The target is a DUF1905 domain-containing protein: MTGTYRFASTIWRYPGEAAWRFVTLPEPISREIQLFHPRRAGFGSVKVTAAIGGSEWRTSLFPDKKTGRYLLPIKADVRKKEHLEDGAELEVSLVVPCD

The starting binder is a 126-residue nanobody: QVQLQESGGGLVQAGGSLRLSCAASGNIRNILIMGWYRQAPGKERELVASIFIVGITNYADSVKGRFTISRDNAKNTVYLQMNSLKPEDTAVYYCAAGLYYRDSRGNPIFTDTIYWGQGTQVTVSS

Co-folded model of the target and the binder:
Amino acid sequence: MTGTYRFASTIWRYPGEAAWRFVTLPEPISREIQLFHPRRAGFGSVKVTAAIGGSEWRTSLFPDKKTGRYLLPIKADVRKKEHLEDGAELEVSLVVPCD
Amino acid sequence: QVQLQESGGGLVQAGGSLRLSCAASGNIRNILIMGWYRQAPGKERELVASIFIVGITNYADSVKGRFTISRDNAKNTVYLQMNSLKPEDTAVYYCAAGLYYRDSRGNPIFTDTIYWGQGTQVTVSS
């Protein structure tokens, strides 16, 4: 069953030379994805379509089992187009496809 | 391309310990995540532990508290310390790597392709 989720979160930079940016999903949404979307790609990742403002792209959620929350990587193109600086609050929509 | 070489497998009695190593070579600058999968006879390959380039670790429930994944960034080597081994842990253990590439605008993009090592046998006897 396809799941659709909306939430507010903050964009953050993970330290390292790759300069990855992430949004951390709220725990309740992460828990629902764990329970109702059992399909996994490599390393426990979950394929999703993400939308922020006018941008939409396909990507993967990566688990952090210590916190029980997923991480959503944010593309540099999306950050530039949507004017997102590190620490910015934003609304995220996710579509988690069914099998 | 990335090449992965496992070592450290073997035969051990229940309750014992082993430490697996996986050295990565080739185009290693683009490794986002490394981990260990295992495959027991007649079963599908399953994720055991993973470690992000930035240190976030994850474990299968069946090994949590007994296994520890770690990484030596200077050597591009990932380790799996396996303690309190059980006969159910018997399997071929495969090192795995997930890569990213940078597109023309510098965006890091996860490729979904898993690069595999050749596997190392771990056998835990009663």

The site spans the target's strands and adjoining loops, with aromatic residues Tyr14, Trp20, Phe22, Phe43 and Phe62 and charged residues including Lys47, Lys65 and Asp77. All three nanobody CDR loops and part of the framework touch it.

Numbering is sequential along each chain, and residues below belong to the binder unless marked as the target's. Each candidate is compared with its parent, the best design so far. All structures and binding effects are computed predictions, not experimental results.

## Candidate 1

In Ile56Pro + Tyr100Leu + Ile109Tyr, the original Ile56 touches target Asp64 and Leu71, Tyr100 touches target Trp20, and Ile109 has no consistent partner. Predicted affinity decreases. Leu100 keeps its contact, but Pro56 misses target Leu71, a possible loss of hydrophobic packing.

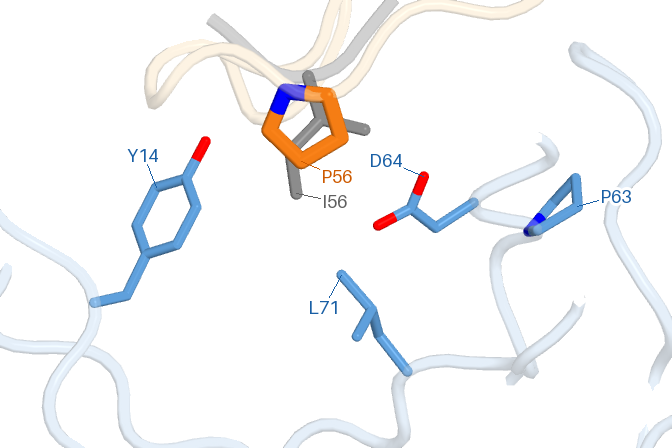
Ile56Pro near target Asp64 and Leu71, with the old side chain gray, the new one orange and target residues blue. Only one of the repeated predictions is pictured each time, with dashes for its possible hydrogen bonds; the description keeps to bonds found in a majority of the models.

## Candidate 2

Asn58Gln + Tyr59Arg alters CDR2, where Asn58 hydrogen-bonds to the backbone of target Pro63 and Lys65, and the Tyr59 backbone bonds to that lysine. The candidate is predicted to bind worse. These bonds disappear, perhaps because glutamine is too long to place its amide as asparagine does.

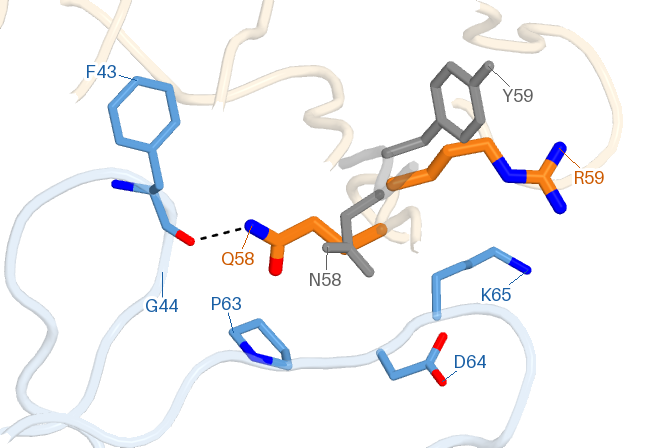
Asn58Gln + Tyr59Arg near target Pro63, Asp64 and Lys65.

## Candidate 3

Phe52Leu removes a ring resting against target Phe62. Predicted affinity is essentially unchanged, and the parent stays. Leucine keeps the contact, suggesting that it needs hydrophobic surface more than aromaticity.

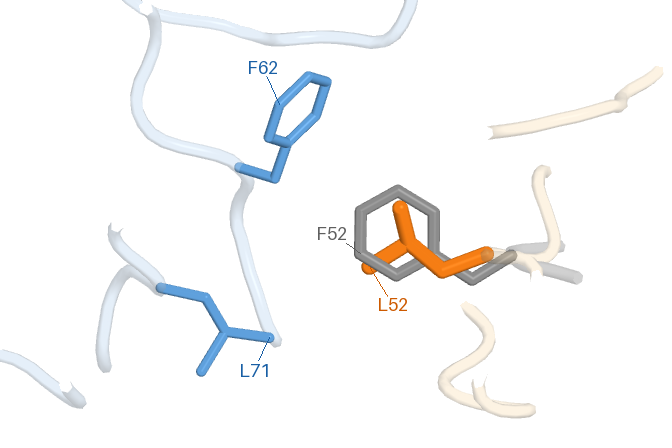
Phe52Leu beside target Phe62 and Leu71.

## Candidate 4

Val54Phe + Asn58Tyr + Phe110Ile changes residues that meet target Tyr14, the Pro63 and Lys65 backbone, and Phe62, respectively. Predicted affinity decreases. Phe54 adds contacts with target Trp20 and Phe22, but the hydrogen bonds from positions 58 and 59 vanish again, which may outweigh that gain.

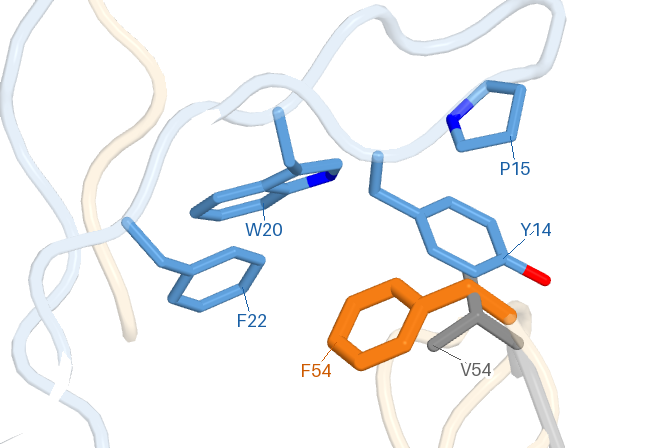
Val54Phe among target Tyr14, Trp20 and Phe22.

## Candidate 5

Tyr59His replaces a residue whose backbone bonds to target Lys65. It is predicted to bind about as well as the parent and is not kept. The bond survives, as suits a backbone interaction, and a new salt bridge from Asp61 to that lysine brings no evident benefit.

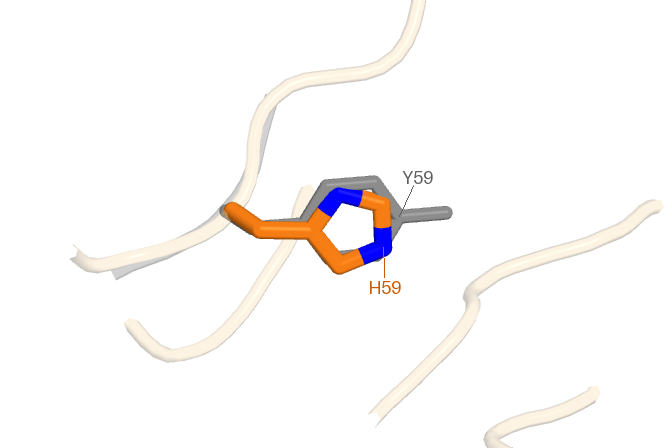
Tyr59His, with no target residue close enough to draw.

## Candidate 6

Asp112Pro + Ile114Phe affects CDR3's salt bridge to target Lys47 and its packing against target Gly42 and Phe43. Predicted affinity holds level, so the parent remains. The binder shifts, and Pro112 trades the salt bridge for contact with target Ser60 and Phe62. Gains in packing may offset this loss and others around target Asp77.

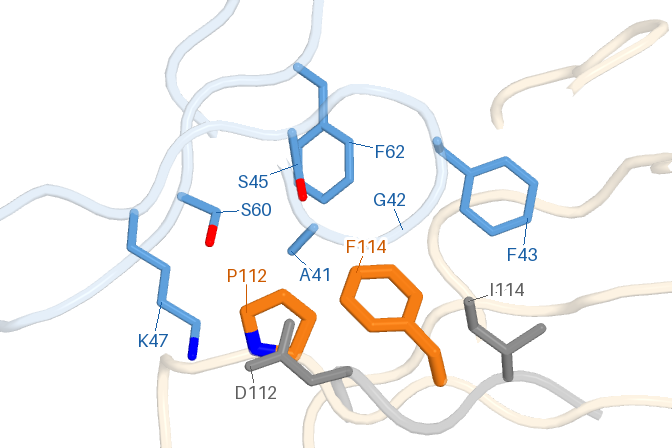
Asp112Pro + Ile114Phe near target Phe43, Lys47 and Phe62.

## Candidate 7

Val54Met + Ile56Val + Ile109Tyr changes the neighbor of target Tyr14, the neighbor of target Asp64 and Leu71, and an unengaged position. This combination is predicted to bind worse. Met54 reaches target Trp12, Phe22 and Leu71, but Val56 loses that leucine and Asn107 loses target Lys75 and Ala76. Either loss could contribute.

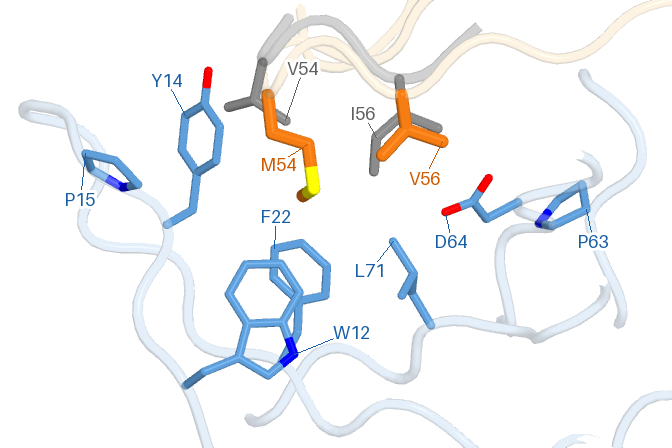
Val54Met + Ile56Val near target Trp12, Tyr14, Phe22 and Leu71.

## Candidate 8

In Met34Thr + Val54Ile, the methionine only grazes target Phe43, while the valine lies against target Tyr14. Predicted affinity increases, and this becomes the parent. Thr34 remains marginal, whereas Ile54 extends to target Phe22. A better hydrophobic fit is plausible, though neither substitution is tested alone, and larger residues at 54 reach the same ring in candidates that fare worse.

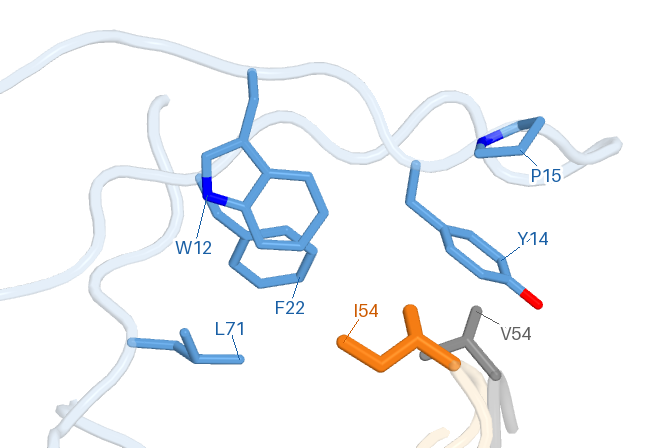
Val54Ile beside target Tyr14 and Phe22.

## Candidate 9

Ile53Leu + Tyr100Arg replaces Ile53, whose backbone now bonds to target Tyr14, and the ring against target Trp20. Predicted affinity decreases sharply. Both new residues touch that tryptophan, but Pro108 leaves it, and hydrogen bonds from positions 53, 102 and 107 are lost. The substitutions may disturb how the loops sit around it.

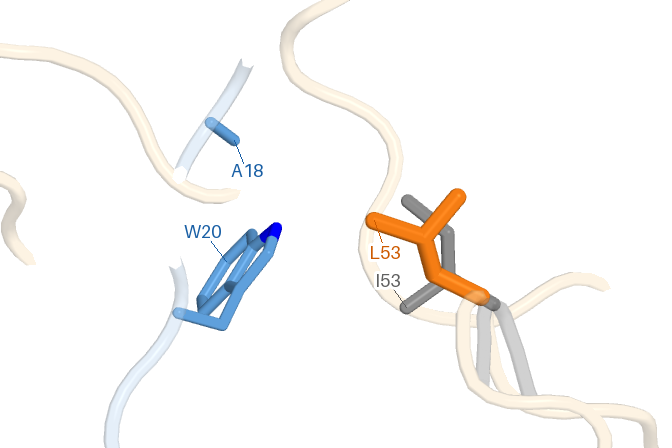
Ile53Leu near target Ala18 and Trp20.

## Candidate 10

Tyr59Asn + Arg105Glu changes the backbone partner of target Lys65 and the salt-bridge partner of target Asp77. The result is predicted to bind worse. Asn59 preserves its bond, while Glu105 puts a negative charge beside the aspartate, making repulsion the likelier cause.

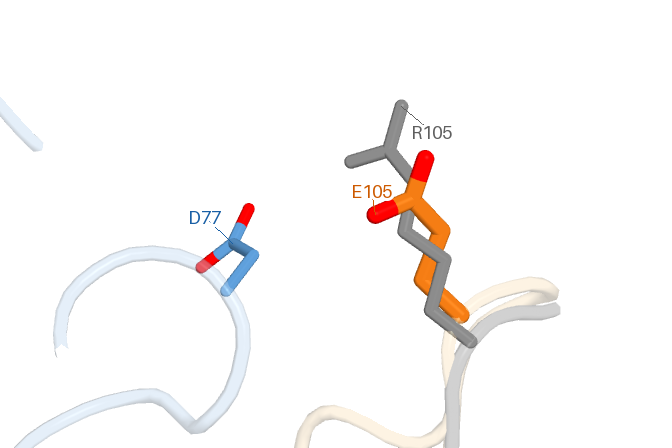
Arg105Glu beside target Asp77.

## Candidate 11

Ile33Arg replaces a CDR1 residue lying against target Phe43. It is predicted to bind better and is carried forward. Arginine keeps that contact and hydrogen-bonds to the backbone of target Gly42. Its long hydrocarbon stem and polar tip probably let it do both jobs.

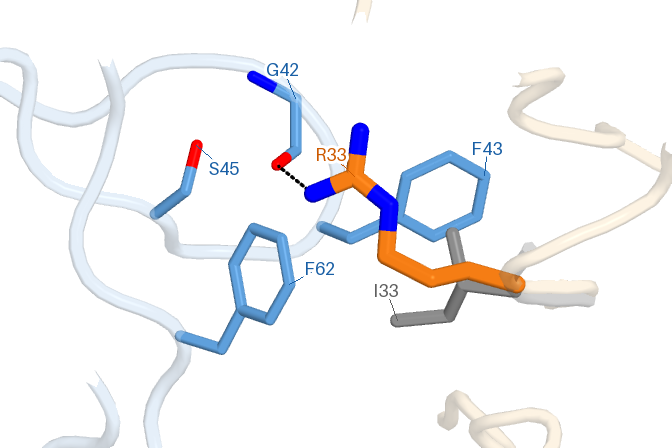
Ile33Arg near target Gly42 and Phe43.

## Candidate 12

Arg29Ser + Arg33Ile + Pro108His changes a residue with no lasting contact, reverses the previous substitution beside target Gly42 and Phe43, and replaces a proline touching target Ala18 and Trp20. Predicted affinity increases, giving a new parent.

Ile33 gives up the arginine's hydrogen bond, but His108 makes one to the backbone of target Ala18 while still touching target Trp20. With Ser29 unengaged, histidine is the likeliest contributor, although its effect is not isolated.

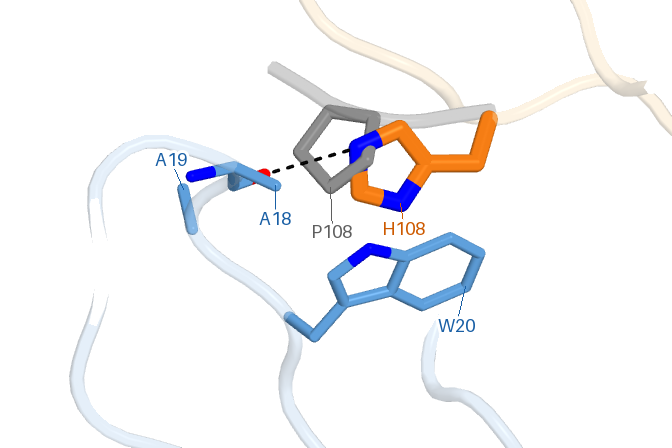
Pro108His beside target Ala18, Ala19 and Trp20.

## Candidate 13

Ile56Val + His108Pro shortens the side chain on target Asp64 and Leu71 and removes the histidine at target Ala18 and Trp20. This pair is predicted to bind much worse. The leucine contact and the hydrogen bond to the alanine both disappear, and both may matter.

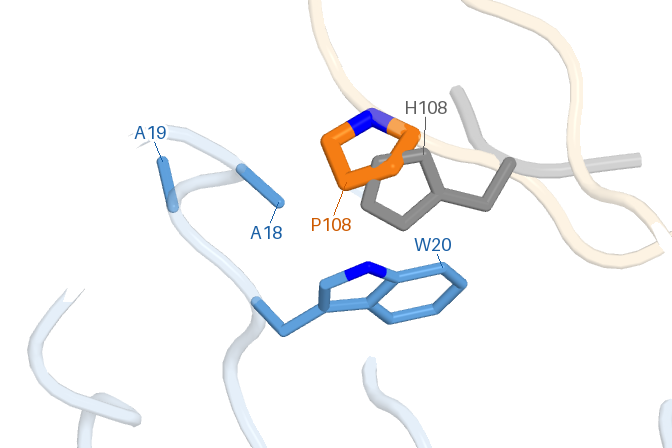
His108Pro beside target Ala18, Ala19 and Trp20.

## Candidate 14

Asn58Ile + Ile114Val replaces the amide bonded to target Pro63 and Lys65 and trims a residue on target Phe43. Predicted affinity decreases greatly. Val114 retains its contact, and Ile58 touches target Gly44 and Pro63, but its side chain cannot hydrogen-bond. Losing those bonds, along with Tyr59's, probably explains much of the drop.

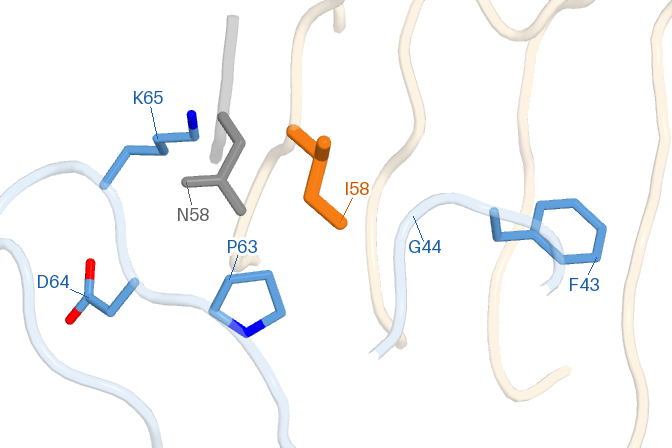
Asn58Ile near target Gly44, Pro63 and Lys65.

## Candidate 15

Thr111Ser alters a CDR3 residue with no regular target partner. Predicted affinity is about the same, and the parent stands. Serine is equally uninvolved, so the missing methyl group seems unimportant.

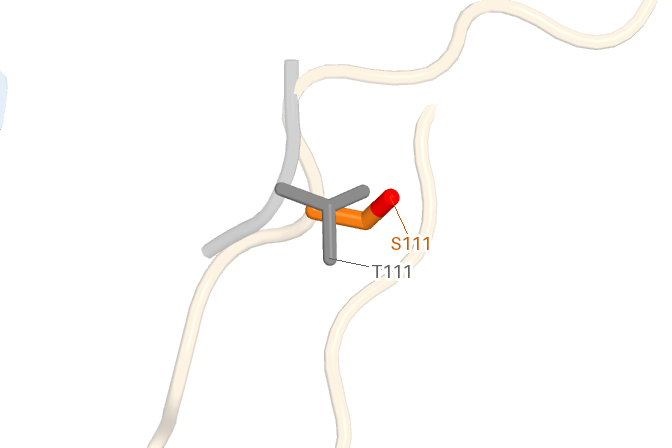
Thr111Ser, with no target residue near enough to show.

## Candidate 16

In Leu32Phe + Thr57Gln, the leucine touches target Trp20 and Phe62, and the threonine brushes target Lys66. The candidate is predicted to bind similarly and is not adopted. Gln57 makes no lasting contact and Phe32 keeps the same partners, suggesting room for a ring but little reward.

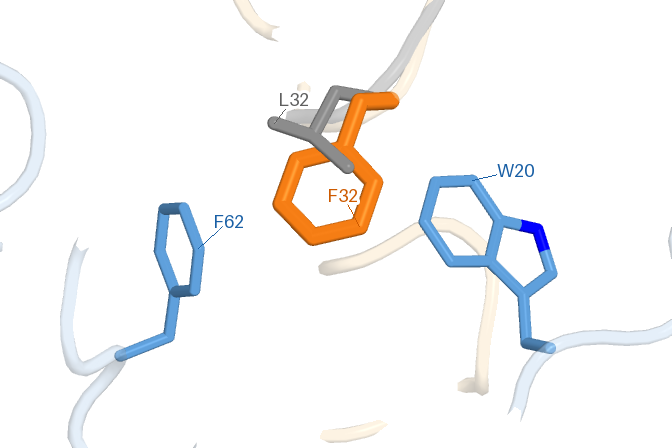
Leu32Phe beside target Trp20 and Phe62.

## Candidate 17

Asn58Ser + Ala96Ile + Phe110Gly shortens the partner of target Pro63 and Lys65, enlarges a residue against target Phe43, and removes a ring touching target Trp20, Phe62 and Pro73. Predicted affinity decreases steeply. The modelled complex is too uncertain for its contacts to explain why.

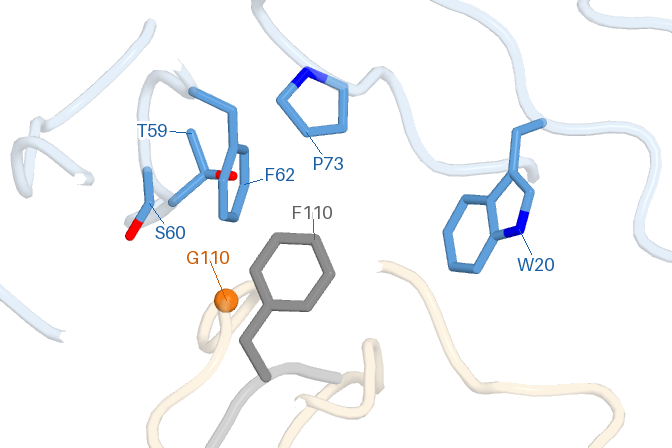
Phe110Gly with target Trp20, Phe62 and Pro73.

## The resulting design

Candidate 12 is the best overall: QVQLQESGGGLVQAGGSLRLSCAASGNISNILITGWYRQAPGKERELVASIFIIGITNYADSVKGRFTISRDNAKNTVYLQMNSLKPEDTAVYYCAAGLYYRDSRGNHIFTDTIYWGQGTQVTVSS

It carries Arg29Ser + Met34Thr + Val54Ile + Pro108His, with position 33 back to isoleucine. It is predicted to bind far better than the starting nanobody, and its interface is modelled with confidence.

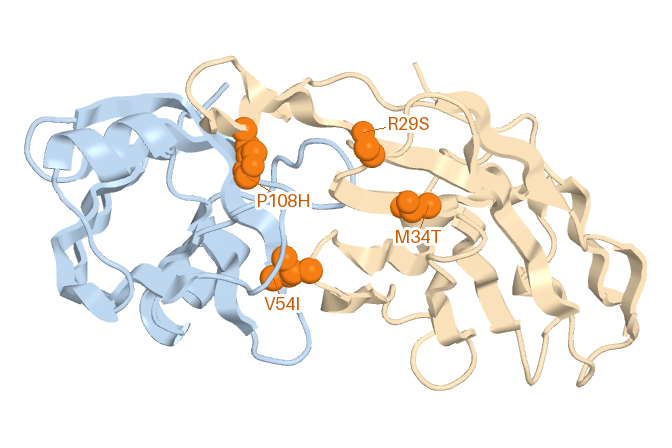
The whole complex, with the target pale blue, the binder pale orange and side chains that differ from the start as orange spheres.

## What the target wants

The predictions favor hydrophobic cover for the target's aromatic residues. Ile33, Tyr37, Leu47, Ala96 and Ile114 surround target Phe43, while Leu32, Ile53, Tyr100 and Phe110 meet target Trp20. Ile54 spans target Tyr14 and Phe22, and Ile56 reaches target Leu71. Leucine at 52 and phenylalanine at 32 appear tolerated.

They also favor polar side chains that reach the target's backbone, notably asparagine at 58 and histidine at 108, and a positive residue at 105 facing target Asp77, which the unvaried Asn107 also bonds to. Arginine at 33 increases predicted affinity as a single substitution but is untested alongside His108.

The predictions discourage replacing Asn58 or Tyr100, shrinking Ile56, and putting an acid at 105. Every candidate that does so is predicted to bind worse, although each also carries other substitutions, so these remain inferences.